# Substitutions in a nanobody directed at a ribbon-helix-helix protein

The target, a ribbon-helix-helix domain-containing protein from Thermoprotei, has the sequence: MKKRFGISISEDKYRVIDELSRKTNTARSLIVEKALEAYITAIKHKAEKHDCCGLIIVKYKKVSEEEITRKINKELVNAETHIHEGEVCVRIAYVKGSSDEIEKTITNLSSLVASVTFVPLD

The starting nanobody has the sequence: QVQLVETGGGLVQPGGSLRLSCTASGFLIIPYIMTWYRQAPGKQRELVAVIGPTGKYTNYTDSVRGRFTISRDNTKNMVYLQMNSLKPEDTAVYYCNVLGGVSWGQGTQVTVSS

The predicted pose of the binder on its target:
Amino acid sequence: MKKRFGISISEDKYRVIDELSRKTNTARSLIVEKALEAYITAIKHKAEKHDCCGLIIVKYKKVSEEEITRKINKELVNAETHIHEGEVCVRIAYVKGSSDEIEKTITNLSSLVASVTFVPLD
Amino acid sequence: QVQLVETGGGLVQPGGSLRLSCTASGFLIIPYIMTWYRQAPGKQRELVAVIGPTGKYTNYTDSVRGRFTISRDNTKNMVYLQMNSLKPEDTAVYYCNVLGGVSWGQGTQVTVSS
Repeated sequence: MKKRFGISISEDKYRVIDELSRKTNTARSLIVEKALEAYITAIKHKAEKHDCCGLIIVKYKKVSEEEITRKINKELVNAETHIHEGEVCVRIAYVKGSSDEIEKTITNLSSLVASVTFVPLD
Repeated sequence: QVQLVETGGGLVQPGGSLRLSCTASGFLIIPYIMTWYRQAPGKQRELVAVIGPTGKYTNYTDSVRGRFTISRDNTKNMVYLQMNSLKPEDTAVYYCNVLGGVSWGQGTQVTVSS
């Protein structure tokens, strides 16, 4: 059963939705519903305690590897890689464990670096 | 439109307390790590505190640990900074933001002087 309500969105977002609708022959309401589905899924992963897995991606400069390593719960890490491009380093860790432990790790990393991302794979 | 509005600053004596509030509009803070930064005159903006999306986990820069407490109320779309045992070196404009955010509000001035 579908419910109706009105929304107001910015012109640039409306233009994108309208173009996608035309190109894919898909109703604008369906495009919006799919976008909401993606957003709701992301909120659920952050709001409820659960077992999960995913990638923690850290981009940094001028912070030592040792400091970053101290903020990562090693028991969560199943695989990792390091990429160095000049002054920018990227650390990618595949983690498995409780969502609470992953959130704690991400929050602790955020005290050192501004670019911490979690990509859920579950 | 996306906005973060900081309030609660003021003039206070050393040892005093202030509670800062950050009201977000135009987006929900729920999925984001939220931060407080401060900027003293002639200095670069520095991190003060971070709080995870659920509010369960926090961290602080060393100079404020044990004196400041960050919290959030996701139902009101707000972030707070309780500042106790204030010192003159805490004098700064305080800003809230999402982690990695590039748009800043006006901030709220905190002045600690004897």

The site is largely helical. The binder's CDR1 meets target Ile43, Lys46 and Ile106, its CDR2 lies along target Asp100 to Ser111, and its CDR3 reaches target Ser110 and the loop residue Ala114. Numbering is sequential along each chain and follows no antibody scheme.

All structures and binding outcomes here are computational predictions, not measurements. Each variant is made from, and compared with, the best design so far, called the incumbent, and replaces it only by improving on it.

## Tyrosine in place of Asn59

In CDR2, Asn59 hydrogen-bonds to target Asn108 and rests against Ser111. One would expect the tyrosine variant to bind more weakly than the incumbent. No reliable pose emerges, but the ring may be too large to preserve the amide's hydrogen bond.

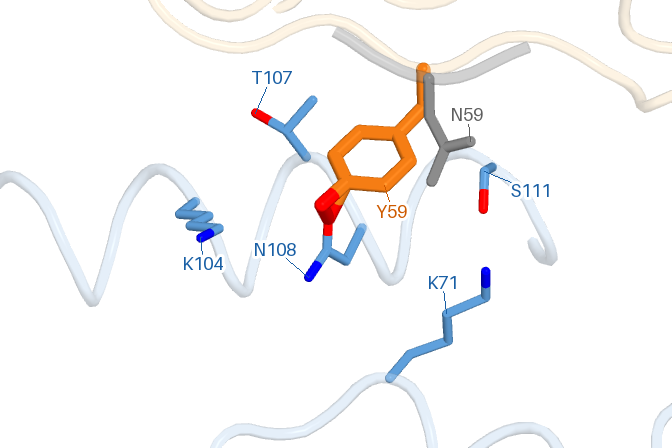
Tyrosine (orange) in place of Asn59 (gray), with target Lys71, Lys104, Thr107, Asn108 and Ser111 (blue). In every panel, a dashed line is a polar contact in that particular model; the text follows the consensus of the predictions, so the two can differ.

## Asparagine in place of Lys56

Lys56 of CDR2 forms a salt bridge with target Asp100. Asparagine leaves the binder's predicted hold looser. Its contacts are uncertain, although losing the charge pair is a likely cause.

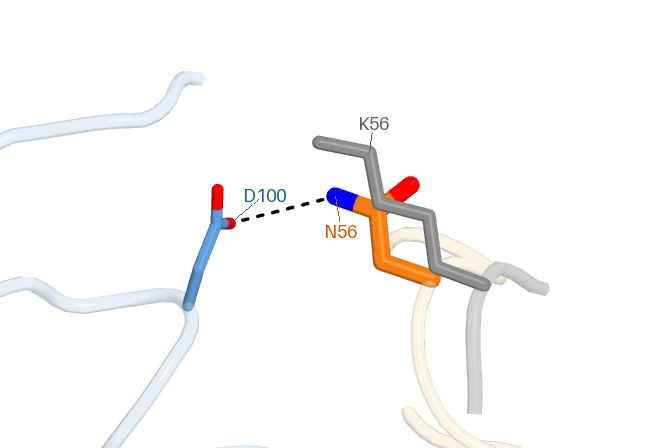
Asparagine in place of Lys56, with target Asp100.

## Phenylalanine, aspartate and histidine in place of Leu28, Ile33 and Tyr57

In CDR1, Leu28 grazes target Tyr39 and Ile33 lies against target Ile106, while Tyr57 of CDR2 covers target Asp100, Glu103, Lys104 and Thr107. Together, the substitutions weaken predicted affinity. The variant cannot be placed with confidence. A charge beside hydrophobic Ile106 could be costly, but no single substitution can be blamed.

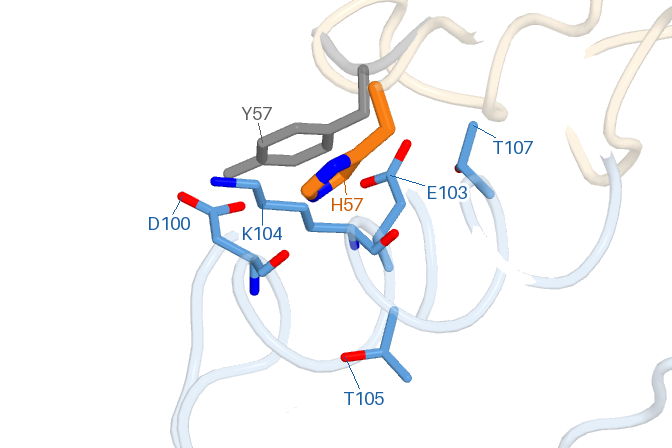
Histidine in place of Tyr57, overlaid on the earlier pose, with target Asp100, Glu103, Lys104 and Thr107.

## Proline in place of Ile33

Binder Ile33 makes a hydrophobic contact with target Ile106. The proline variant is predicted to bind less strongly. Its pose is unresolved; proline may shrink that contact or distort the backbone at the end of CDR1.

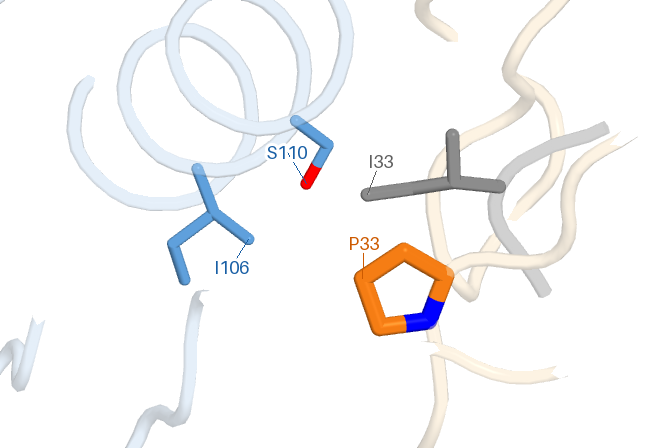
Proline in place of Ile33, with target Ile106 and Ser110.

## Threonine in place of Ile30

Ile30 of CDR1 sits against target Ile43. The threonine variant's modelled grip is no tighter or looser than before, so isoleucine stays. The smaller, more polar side chain only brushes Ile43, suggesting that this contact contributes little here.

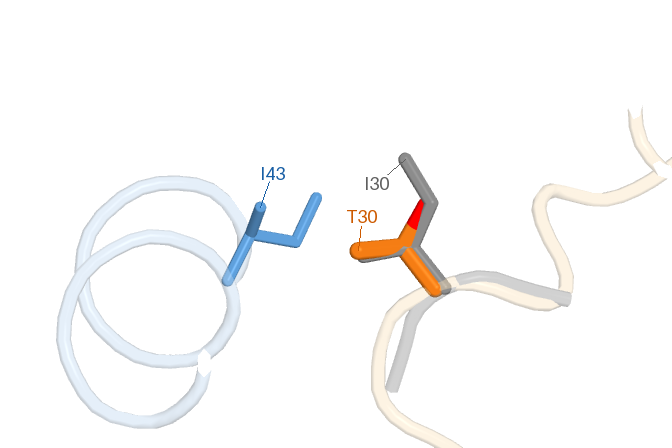
Threonine in place of Ile30, with target Ile43.

## Tyrosine, glutamate and phenylalanine in place of Gly52, Gly55 and Tyr57

Both CDR2 glycines skim target Glu103, and Gly52 also approaches target Thr107, within the patch that binder Tyr57 covers. The variant's computed affinity appears lower than the incumbent's. No dependable pose is available. Crowding at position 52 or repulsion between the new glutamate and Glu103 is plausible, but the three effects cannot be separated.

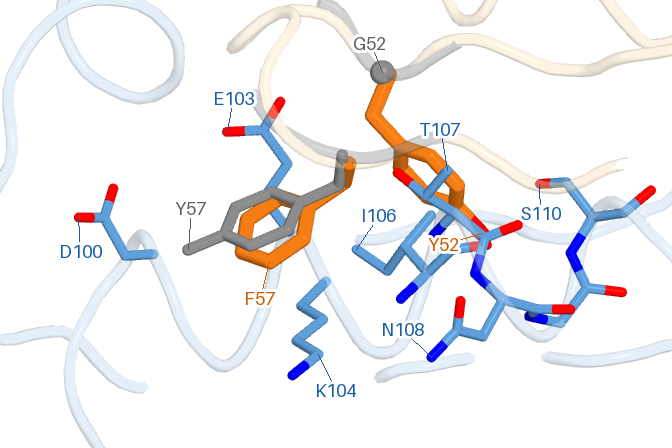
Tyrosine and phenylalanine in place of Gly52 and Tyr57, overlaid on the earlier pose, with target residues including Glu103 and Thr107.

## Arginine in place of Lys56

Binder Lys56 pairs with target Asp100. One would expect the arginine variant to bind about as tightly as the incumbent, which keeps its lysine. The salt bridge survives, and the contrast with asparagine suggests that positive charge is what matters.

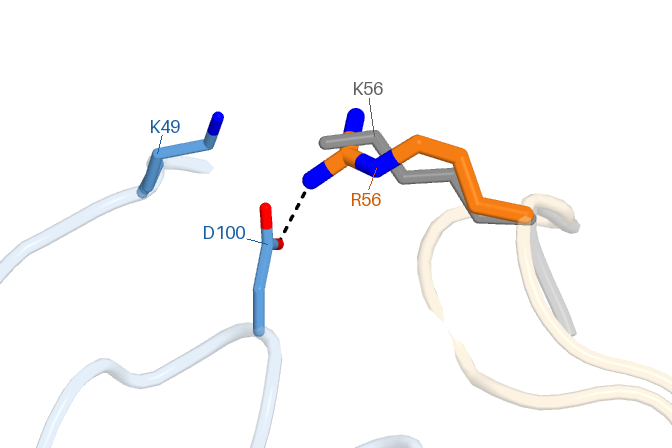
Arginine in place of Lys56, with target Lys49 and Asp100.

## Isoleucine in place of Val50

Val50 of CDR2 nestles against target Thr107 and Ser110. Isoleucine loosens the predicted hold. The new geometry is uncertain, but there may be no room against the helix for an extra carbon.

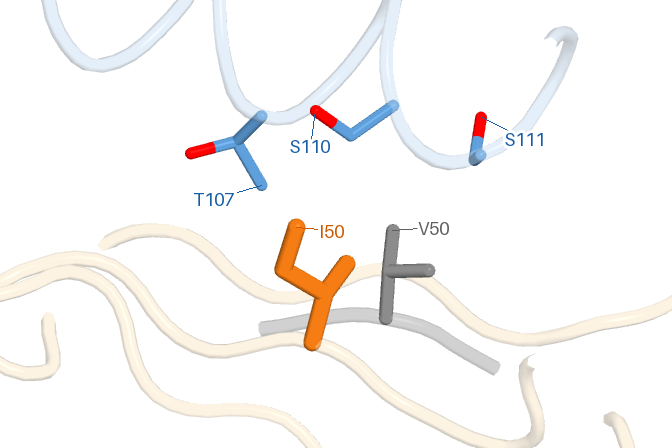
Isoleucine in place of Val50, with target Thr107, Ser110 and Ser111.

## Proline in place of Thr58

Thr58 of CDR2 has only marginal contact with target Thr107 and Asn108. Proline leaves predicted affinity essentially unchanged and is not retained. It makes no consistent contact itself. Binder Tyr57 exchanges its packing against target Thr107 for a backbone hydrogen bond, and binder Leu99 loses its packing against target Ser110, so gains and losses may cancel.

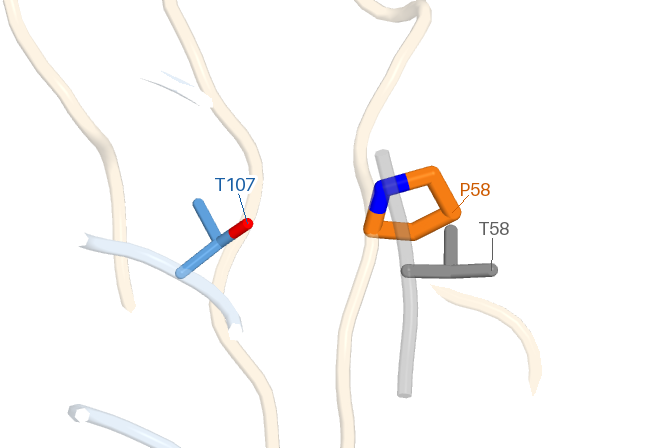
Proline in place of Thr58, with target Thr107.

## Tryptophan, isoleucine and tyrosine in place of Leu28, Thr58 and Asn59

Binder Leu28 and Thr58 scarcely reach the target, whereas Asn59 engages target Asn108 and Ser111. The variant is expected to bind less strongly, and it yields no trustworthy pose. Tyr59, unfavorable alone, could account for the loss, leaving the other substitutions unjudged.

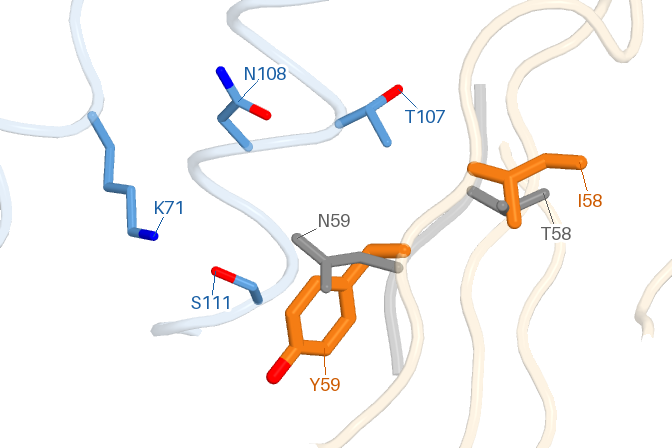
Isoleucine and tyrosine in place of Thr58 and Asn59, with target Lys71, Thr107, Asn108 and Ser111.

## Aspartate in place of Thr54

Thr54 of CDR2 lies against target Glu103, hydrogen-bonding to it through both backbone and side chain. The aspartate variant's modelled grip is looser than before. Although its contacts are undetermined, exchanging a hydroxyl donor for a carboxylate probably brings repulsion from the glutamate.

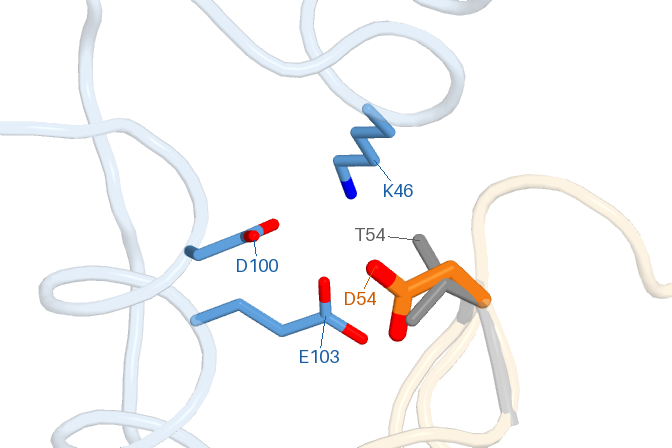
Aspartate in place of Thr54, overlaid on the earlier pose, with target Lys46, Asp100 and Glu103.

## Histidine in place of Pro53

Pro53 of CDR2 rests on target Glu103. The histidine variant's computed affinity seems about the same, and the incumbent stands. Histidine keeps the contact and adds a backbone hydrogen bond to Glu103, apparently for little net benefit.

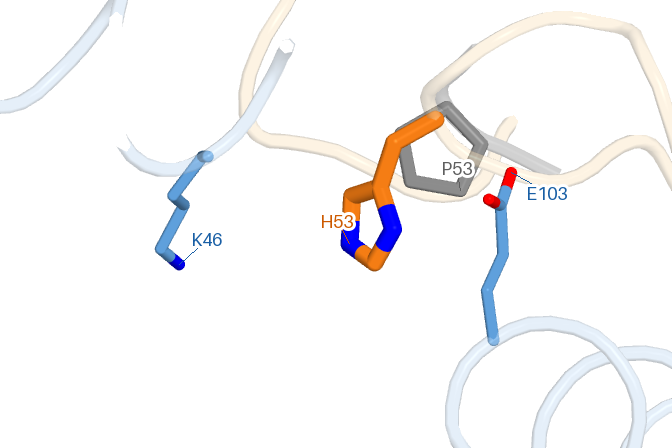
Histidine in place of Pro53, with target Lys46 and Glu103.

## Tyrosine in place of Pro53

Binder Pro53 touches target Glu103 but has no amide hydrogen to donate. One would expect the tyrosine variant to bind more tightly, and it becomes the incumbent. Tyrosine makes the same contacts as histidine and also lies against target Lys46. That additional packing, more than the shared hydrogen bond, likely explains the gain.

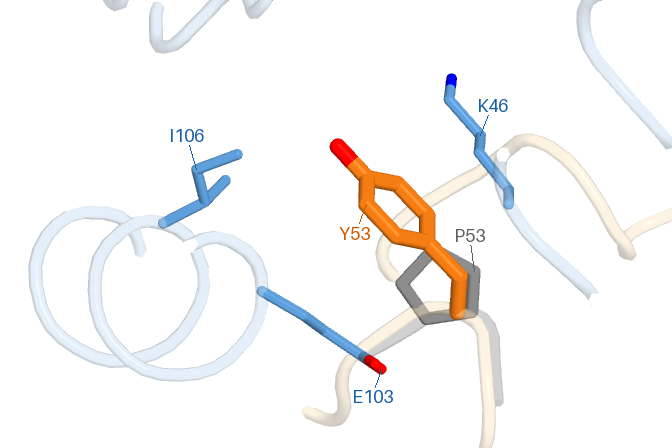
Tyrosine in place of Pro53, with target Lys46, Glu103 and Ile106.

## Histidine in place of Gly52

Binder Gly52 lightly touches target Glu103 and Thr107. Histidine leaves the predicted hold far looser. No convincing pose is found. Glycine may allow a close approach or loop conformation that a ring prevents, consistent with the earlier variant containing Tyr52.

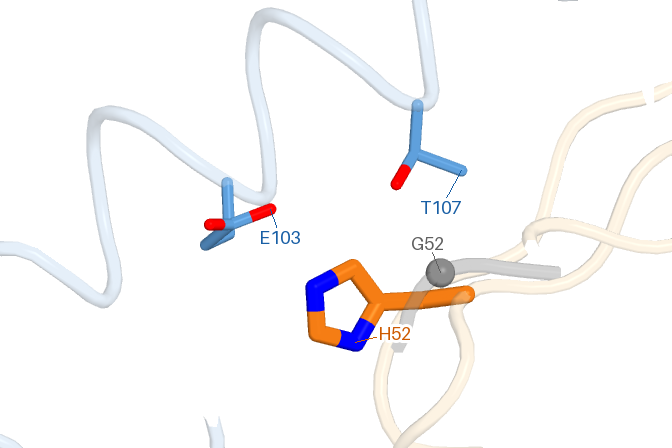
Histidine in place of Gly52, with target Glu103 and Thr107.

## Phenylalanine in place of Tyr57

Binder Tyr57 spans target Asp100, Glu103, Lys104 and Thr107. Phenylalanine improves predicted affinity and joins Tyr53 in the incumbent. It touches the same residues, so the contacts do not explain the gain; perhaps the hydroxyl is costly to bury. The earlier variant containing Phe57 therefore probably suffers from one or both glycine substitutions.

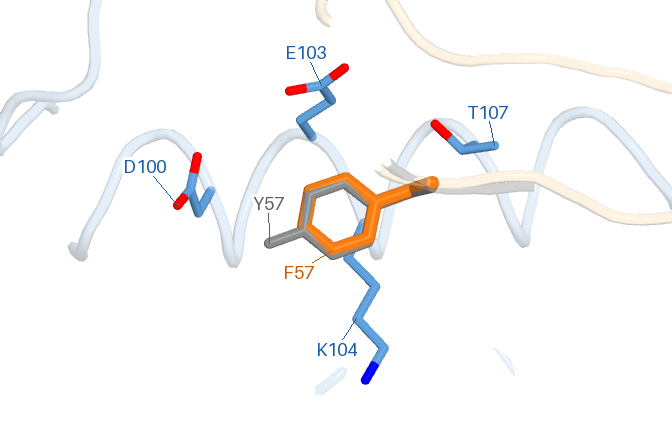
Phenylalanine in place of Tyr57, with target Asp100, Glu103, Lys104 and Thr107.

## Isoleucine in place of Phe57

Binder Phe57 lies along the target helix from Asp100 to Thr107. The isoleucine variant is predicted to bind far less strongly. Its placement is uncertain, but hydrophobicity alone seems insufficient: a branched side chain probably cannot cover the same surface as a flat ring.

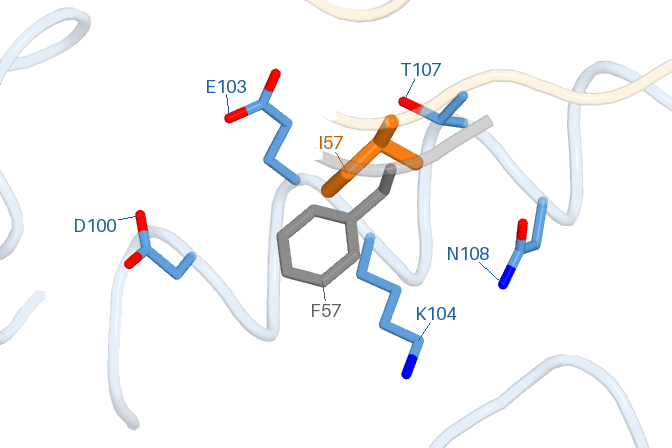
Isoleucine in place of Phe57, with target Asp100, Glu103, Lys104, Thr107 and Asn108.

## Leucine, serine and arginine in place of Pro31, Thr58 and Leu99

In the incumbent, Pro31 of CDR1 rests on target Lys46, Thr58 grazes target Thr107 and Asn108, and Leu99 of CDR3 meets target Ser110 and Ala114. The variant's modelled grip is tighter than before, and all three substitutions are kept.

Leu31 lies against target Tyr39, Ala42 and Ile43, while Ser58 remains peripheral. Arg99 keeps the contact with target Ala114 and hydrogen-bonds to the target backbone at Ser110 and Val113. Elsewhere in the binder, Leu28 settles against target Tyr39 and Ile43, Ile30 gains target Ala47, and framework Leu47 loses its packing against target Ser111. Broader hydrophobic contact by CDR1 and arginine's bonds at the helix end may both help, but neither is tested alone.

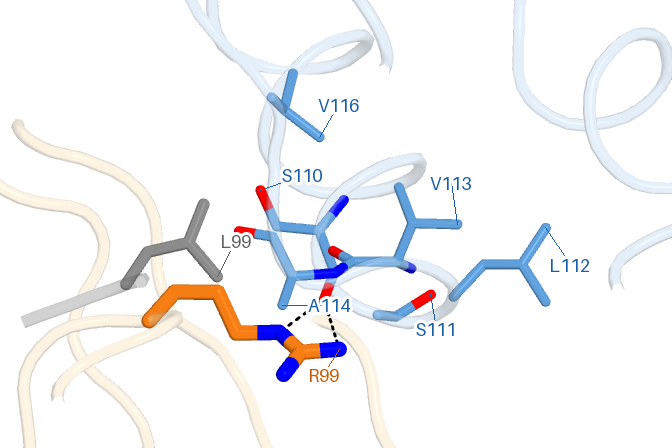
Arginine in place of Leu99, with target residues including Ser110, Val113 and Ala114.

## The resulting design and the target's preferences

The best design overall carries Leu31, Tyr53, Phe57, Ser58 and Arg99: QVQLVETGGGLVQPGGSLRLSCTASGFLIILYIMTWYRQAPGKQRELVAVIGYTGKFSNYTDSVRGRFTISRDNTKNMVYLQMNSLKPEDTAVYYCNVRGGVSWGQGTQVTVSS

Its predicted binding is far better than that of the starting nanobody, with moderate confidence in the modelled interface.

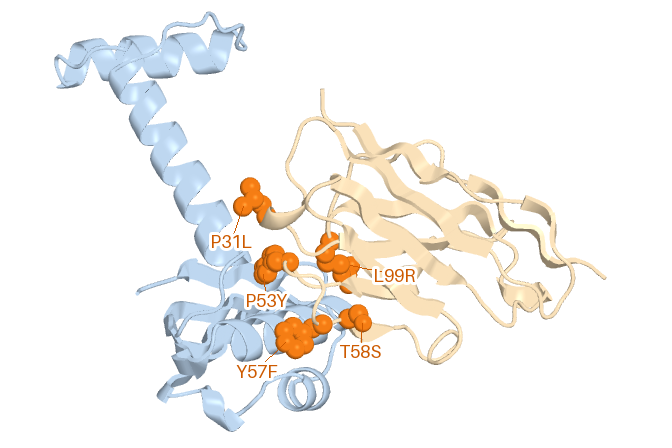
The final complex, with the target pale blue, the binder pale orange and substituted side chains as orange spheres.

The predictions favor a CDR2 fitted closely to the target helix from Asp100 to Ser111. On the binder, this means phenylalanine at 57, tyrosine at 53 reaching target Lys46, and a positive charge at 56 facing target Asp100. Compact hydrogen-bonding residues at 54 and 59 serve target Glu103 and Asn108, and isoleucine at 33 covers target Ile106. Leucine at 31 and arginine at 99 extend the contacts on either side, although they are supported only in combination with Ser58.

Binder positions 30 and 58 appear more tolerant. The predictions disfavor added bulk at 50, 52 or 59, proline at 33, an acid at 54, loss of charge at 56, and a branched aliphatic side chain in place of the ring at 57.